Interviewer: The target is a bacterial DUF4259 domain-containing protein: MGDWGNNPWDNDAAADWFHRFWSDTDKSNFEFLISEINNFNPDTDRYDAVRAACYILQTLGIPHVWPVKHLDILKETLEKALLILTNMINPPNDKWLFLEDCDDEMLHAISEQITAIKLRLEELA

The starting design is a 67-residue minibinder: SEIERLKREIRELYREIVRLAEIRPFSDETRERSQAALAEIFAKAFRIVEVADEQGISFAEVRFFPN

How does it sit?

Designer: Two binder helices and a long tail meet the target. The second helix covers target Trp22, the tail reaches target Trp4, Trp9 and Tyr55, and the first helix touches target Thr59, Leu60 and Val65. All structures and binding effects here are computed, not measured.

Interviewer: Take P66L. This tail proline rests against target Tyr55.

Designer: It is predicted to stabilize the complex and is kept. Leucine contacts target Trp22, Thr59 and Leu60, probably filling hydrophobic space beyond proline's reach, and its backbone hydrogen-bonds to target Tyr55. Binder Tyr14 also gains hydrogen bonds to target Arg120 and the Thr59 backbone.

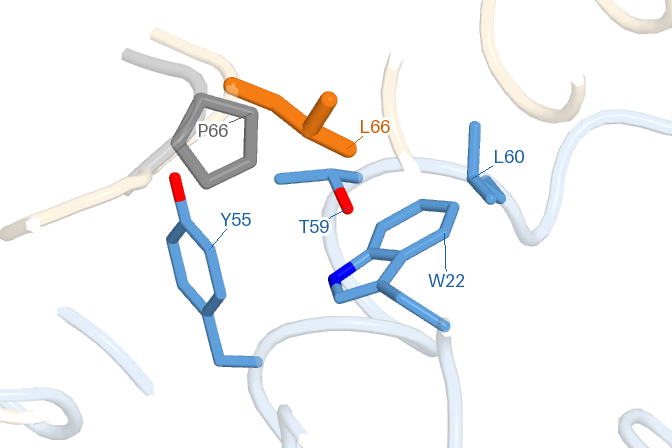
P66L, with the old side chain gray, the new one orange, and target Trp22, Tyr55, Thr59 and Leu60 blue. Throughout, dashed lines are the polar contacts of just the one model drawn; some don't hold up in repeat predictions, and the text doesn't count them.

Interviewer: What about F46K+F65Y? Binder Phe46, in the second helix, touches target Ser23 and Thr25; Phe65, in the tail, touches target Trp9 and Tyr55.

Designer: Predicted binding is stronger, so both carry forward. Lysine retains only the Thr25 contact, while tyrosine keeps both aromatic partners. A polar residue may suit the surroundings of position 46, but neither substitution can be credited alone.

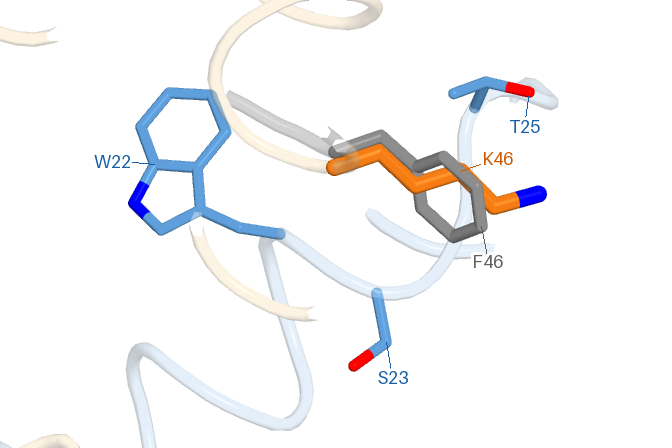
F46K beside target Trp22, Ser23 and Thr25.

Interviewer: And L38I+A60L? Binder Leu38, in the second helix, meets target Leu60 and Val65; the tail's Ala60 meets target Trp4.

Designer: This pair is predicted to stabilize the complex and joins the best design so far. Isoleucine keeps the same partners, and the new leucine adds target Asp10 and Asn11. That extra coverage could explain the gain, though it isn't isolated.

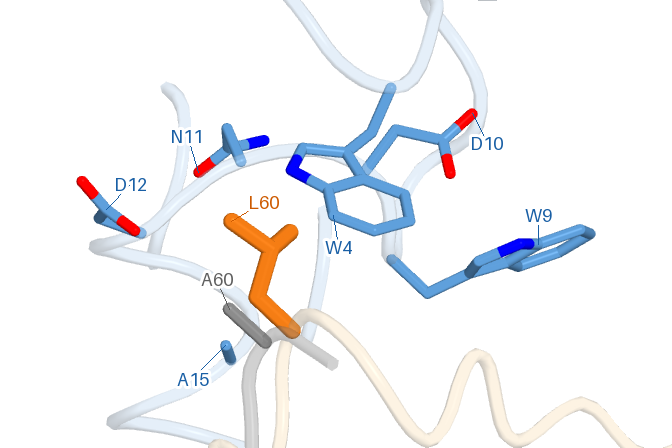
A60L near target Trp4, Trp9, Asp10 and Asn11.

Interviewer: Consider Y14V+F42Y. Besides its hydrogen bonds, binder Tyr14 lies against target Thr59 and Leu60. Binder Phe42 sits among target Phe21, Trp22, Phe30 and Leu60.

Designer: Predicted binding is far weaker, and the pose shifts. Valine makes no lasting contact, and tyrosine keeps only target Trp22 and Phe30. Losing an anchor could be responsible, as could putting a hydroxyl in a hydrophobic patch.

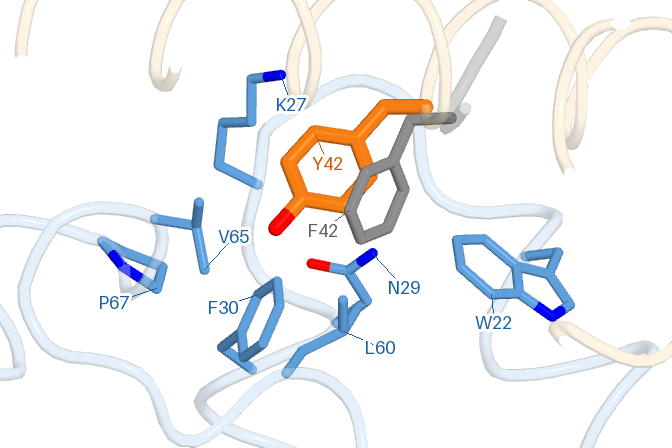
F42Y among target Trp22, Phe30, Leu60 and neighbors.

Interviewer: In Q35S+N67W, binder Gln35 hydrogen-bonds to the target His64 backbone, and the terminal Asn67 to target Tyr55. What happens?

Designer: The mutant is predicted to destabilize the complex greatly. Serine loses steady contact, tryptophan lies against target Thr59, and binder Leu66 loses its bond to target Tyr55. The new packing apparently cannot replace those hydrogen bonds.

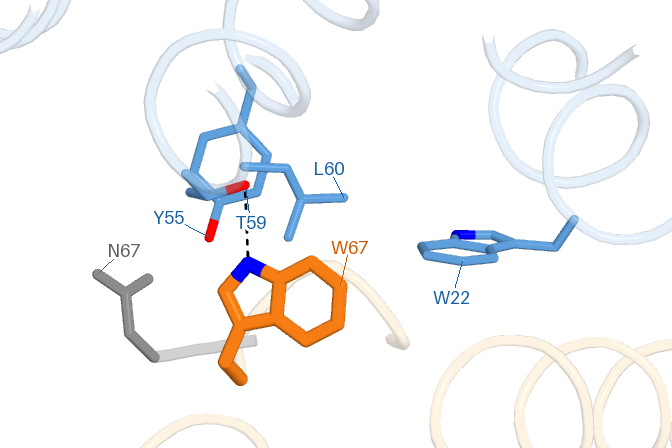
N67W near target Tyr55 and Thr59, with the old binder overlaid on the new pose.

Interviewer: I17S+Q35F changes that glutamine too, along with first-helix Ile17, which contacts target Val65.

Designer: Predicted binding weakens. Serine only grazes Val65. Phenylalanine reaches target His64, Val65 and Val68 but lacks glutamine's hydrogen bond. Either loss may outweigh the added surface.

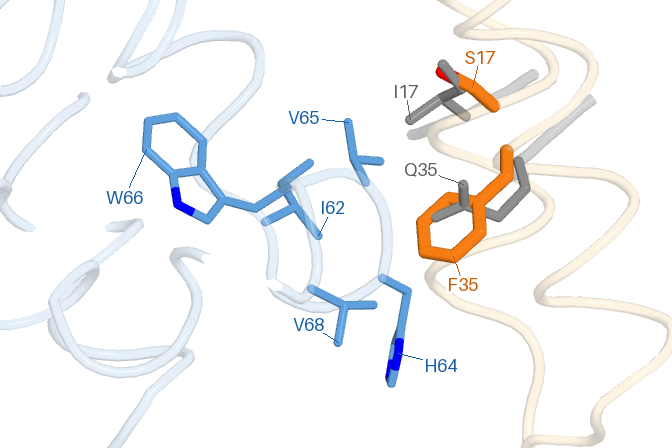
Q35F and I17S near target His64, Val65 and Val68.

Interviewer: How does A45W fare? That second-helix alanine faces target Trp22.

Designer: It is predicted to destabilize the complex. Tryptophan still touches Trp22, but binder Phe59 and Leu66 no longer do, and binder Phe64 gains other partners. The bulk seems to rearrange the tail.

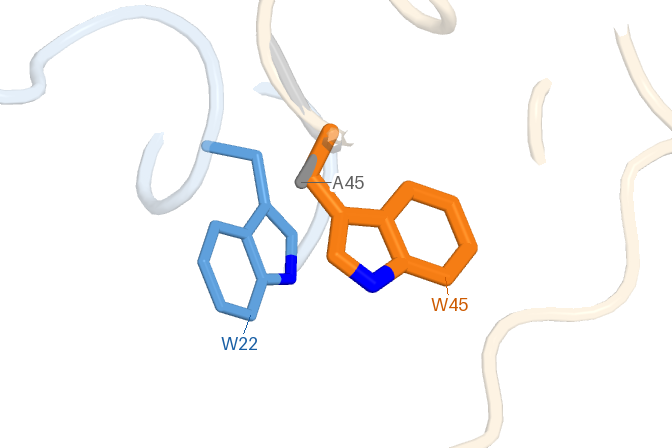
A45W against target Trp22.

Interviewer: What of F59Y? This tail phenylalanine contacts target Ala15, Phe18, His19 and Trp22.

Designer: Predicted binding is about the same, so phenylalanine stays. Tyrosine keeps all those partners except Trp22, suggesting the shared ring does most of the work.

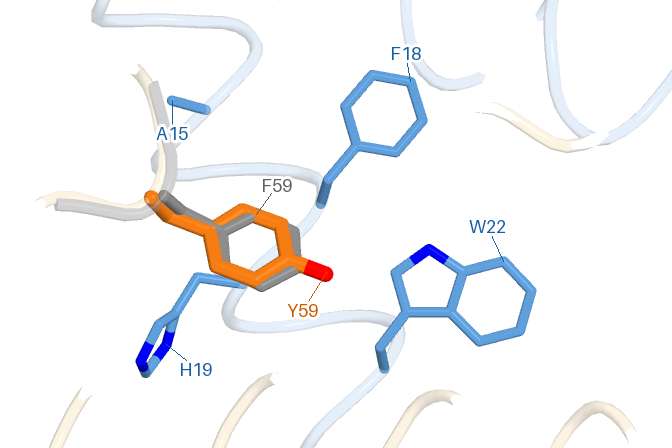
F59Y with target Ala15, Phe18, His19 and Trp22.

Interviewer: And F64L, at another tail residue touching target Trp22?

Designer: The predictions show little change, and it isn't adopted. Leucine preserves the contact, so an aromatic ring appears unnecessary here.

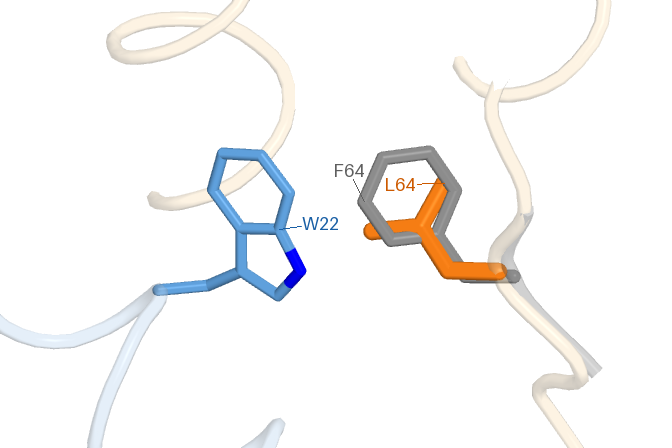
F64L beside target Trp22.

Interviewer: R63H+F64E replaces that same phenylalanine and binder Arg63, which forms a salt bridge with target Asp10.

Designer: Predicted binding is much weaker, and the binder cannot be placed reliably, so its contacts are unknown. Plausibly, histidine gives up the salt bridge while glutamate brings charge to a hydrophobic site.

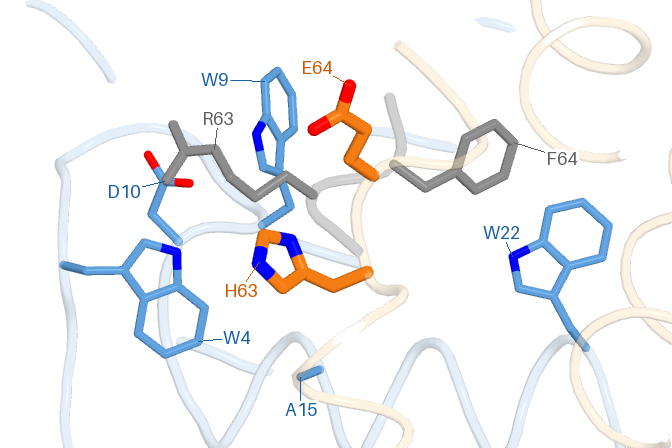
R63H and F64E with target Asp10, Trp22 and nearby residues.

Interviewer: What does K46T do? The binder's lysine touches target Thr25.

Designer: It leaves predicted binding essentially unchanged, and lysine remains. Threonine keeps that contact and hydrogen-bonds to the target Trp22 backbone, while binder Leu66 loses touch with Trp22. Positive charge seems dispensable here.

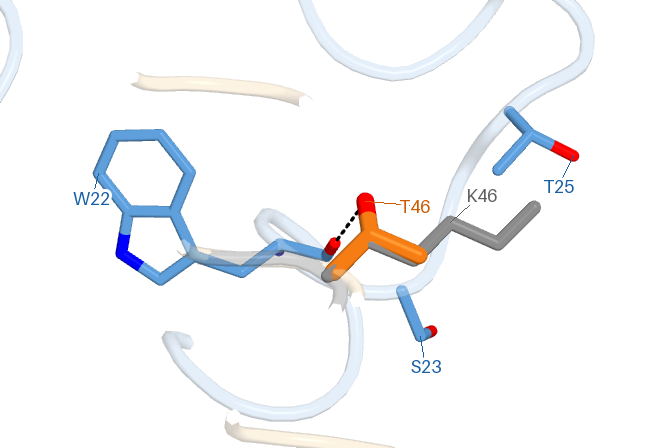
K46T near target Trp22, Ser23 and Thr25.

Interviewer: Take A45F+Y65F. Binder Ala45 faces target Trp22, and binder Tyr65 touches target Trp9 and Tyr55.

Designer: Together they are predicted to destabilize the complex severely. The new Phe45 contacts Trp22 while binder Leu66 loses it, and Phe65 keeps only Trp9. The resemblance to A45W suggests crowding at 45.

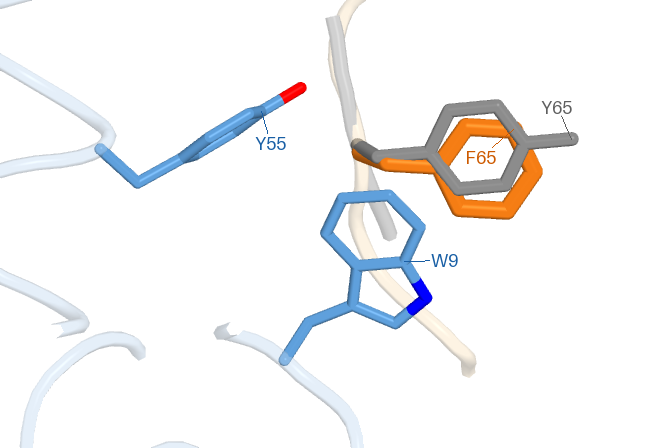
Y65F with target Trp9 and Tyr55.

Interviewer: How about F64I, again replacing the phenylalanine against target Trp22?

Designer: Predicted binding is weaker. Isoleucine still touches Trp22, but binder Phe59 loses that contact, and binder Asn67 loses its backbone bond to target Tyr55. Since leucine is tolerated, branching close to the backbone may disturb the tail.

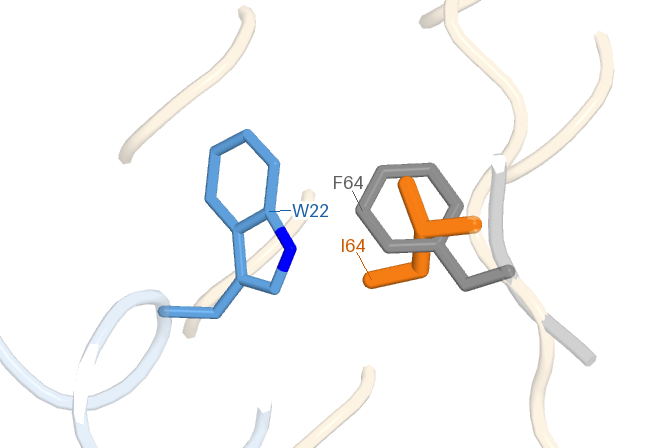
F64I beside target Trp22.

Interviewer: E61R+F64Y combines a change at that Trp22 contact with one at binder Glu61, which has no steady partner on the target.

Designer: A large destabilization is predicted. Neither new residue holds a contact, and binder Leu66 and Asn67 lose their backbone bonds to target Tyr55. The hydroxyl may suit this site poorly, though the charge reversal could also matter.

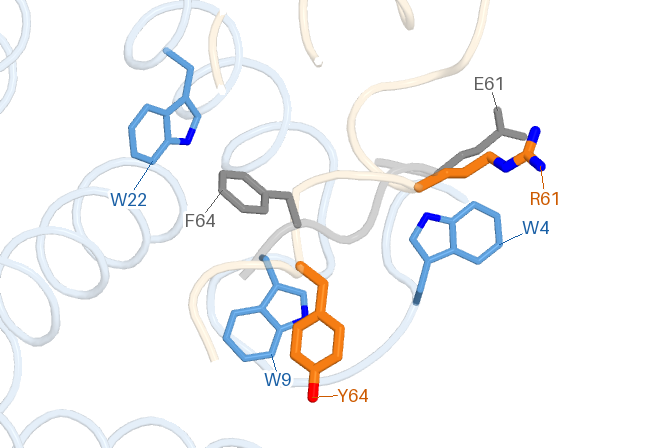
F64Y and E61R with target Trp4, Trp9 and Trp22.

Interviewer: And V49T? This second-helix valine meets target His19 and Trp22.

Designer: Predicted binding holds about level, and valine stays. Threonine keeps both partners and adds target Ser23, probably fitting because its shape resembles valine's.

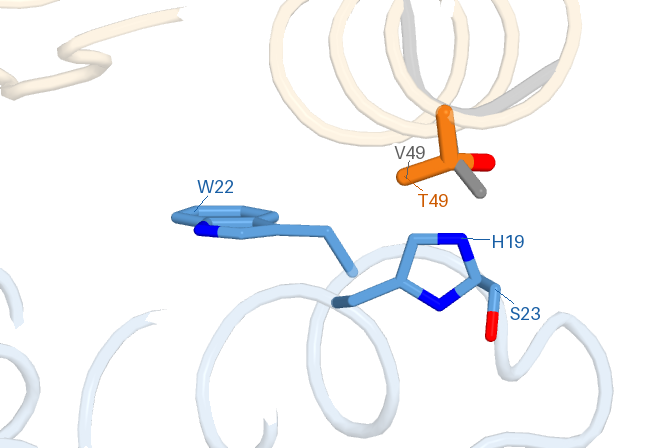
V49T with target His19, Trp22 and Ser23.

Interviewer: What about F26Y+Y65F? Binder Phe26, between the helices, touches target His64; binder Tyr65 touches target Trp9 and Tyr55.

Designer: No appreciable change is predicted, and neither is kept. Both rings retain their partners. The hydroxyl at 65 looks optional, which points further toward position 45 as the trouble in A45F+Y65F.

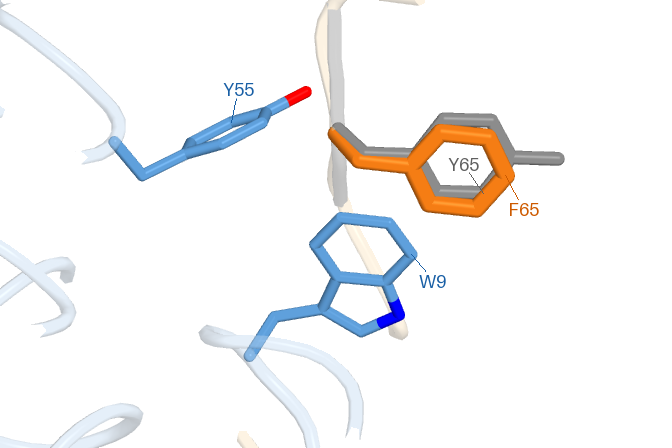
Y65F next to target Trp9 and Tyr55.

Interviewer: Consider V49Q+F59S. Both binder residues contact target His19 and Trp22, and Phe59 also reaches target Ala15 and Phe18.

Designer: Predicted binding drops sharply, and the binder moves. Glutamine hydrogen-bonds to His19, serine holds no contact, and binder Tyr14 loses its hydrogen bonds. Removing hydrophobic packing probably unseats the design, though the two effects can't be separated.

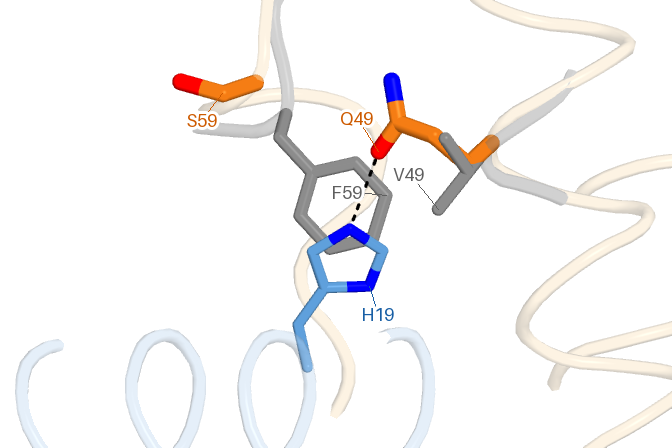
F59S and V49Q with target His19, the old binder overlaid on the new pose.

Interviewer: And K46P+L66W? Binder Lys46 touches target Thr25. Binder Leu66 contacts target Trp22, Thr59 and Leu60, with a backbone bond to target Tyr55.

Designer: This mutant is predicted to destabilize the complex substantially. Proline keeps its contact, and tryptophan even adds Tyr55 packing and a Thr59 hydrogen bond, although binder Tyr14 and Asn67 each lose a bond. The new residues' contacts don't explain the drop; proline may strain the helix, or tryptophan may crowd its neighbors.

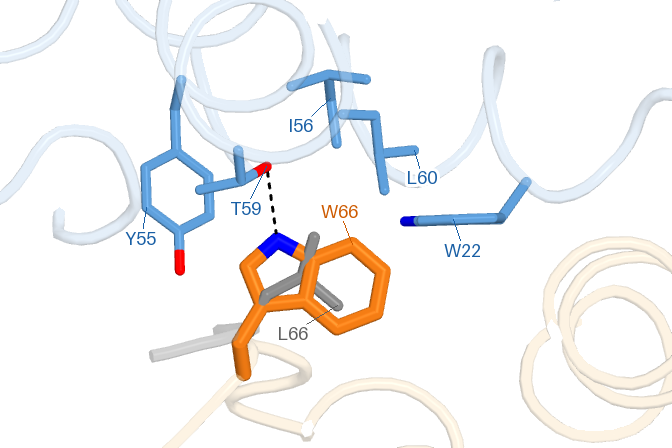
L66W among target Trp22, Tyr55, Ile56, Thr59 and Leu60.

Interviewer: Which design is best overall?

Designer: The one carrying L38I+F46K+A60L+F65Y+P66L, with a confidently modelled interface and far stronger predicted binding than the start: SEIERLKREIRELYREIVRLAEIRPFSDETRERSQAAIAEIFAKAKRIVEVADEQGISFLEVRFYLN

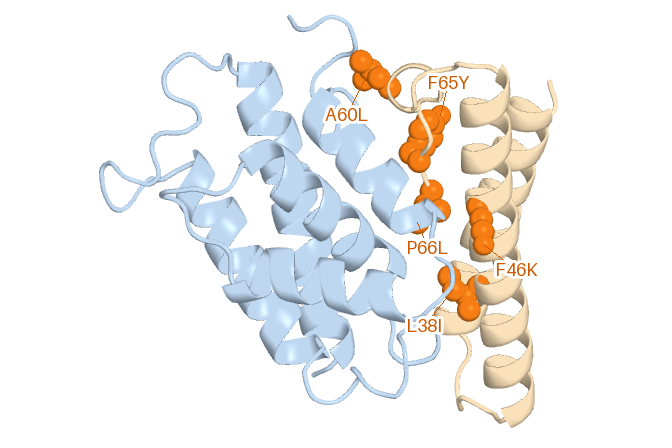
The final complex, with the target pale blue, the binder pale orange and the changed side chains as orange spheres.

Interviewer: What does this target want from a binder?

Designer: The predictions favor hydrophobic side chains fitted around target Trp22: binder Phe42, a small Ala45, valine or threonine at 49, an aromatic ring at 59, phenylalanine or leucine at 64, and leucine at 66. They also favor the design with binder Ile38 against target Val65, Leu60 beside target Trp4, an aromatic at 65, and lysine or threonine at 46.

Polar contacts from binder Tyr14, Gln35, Arg63 and Asn67 look worth preserving, though each is changed only in a pair. The predictions argue against bulk at 45 and isoleucine at 64 and, less certainly, against polar groups at 42 or 64, serine at 17 or 59, proline at 46 and tryptophan at 66 or 67.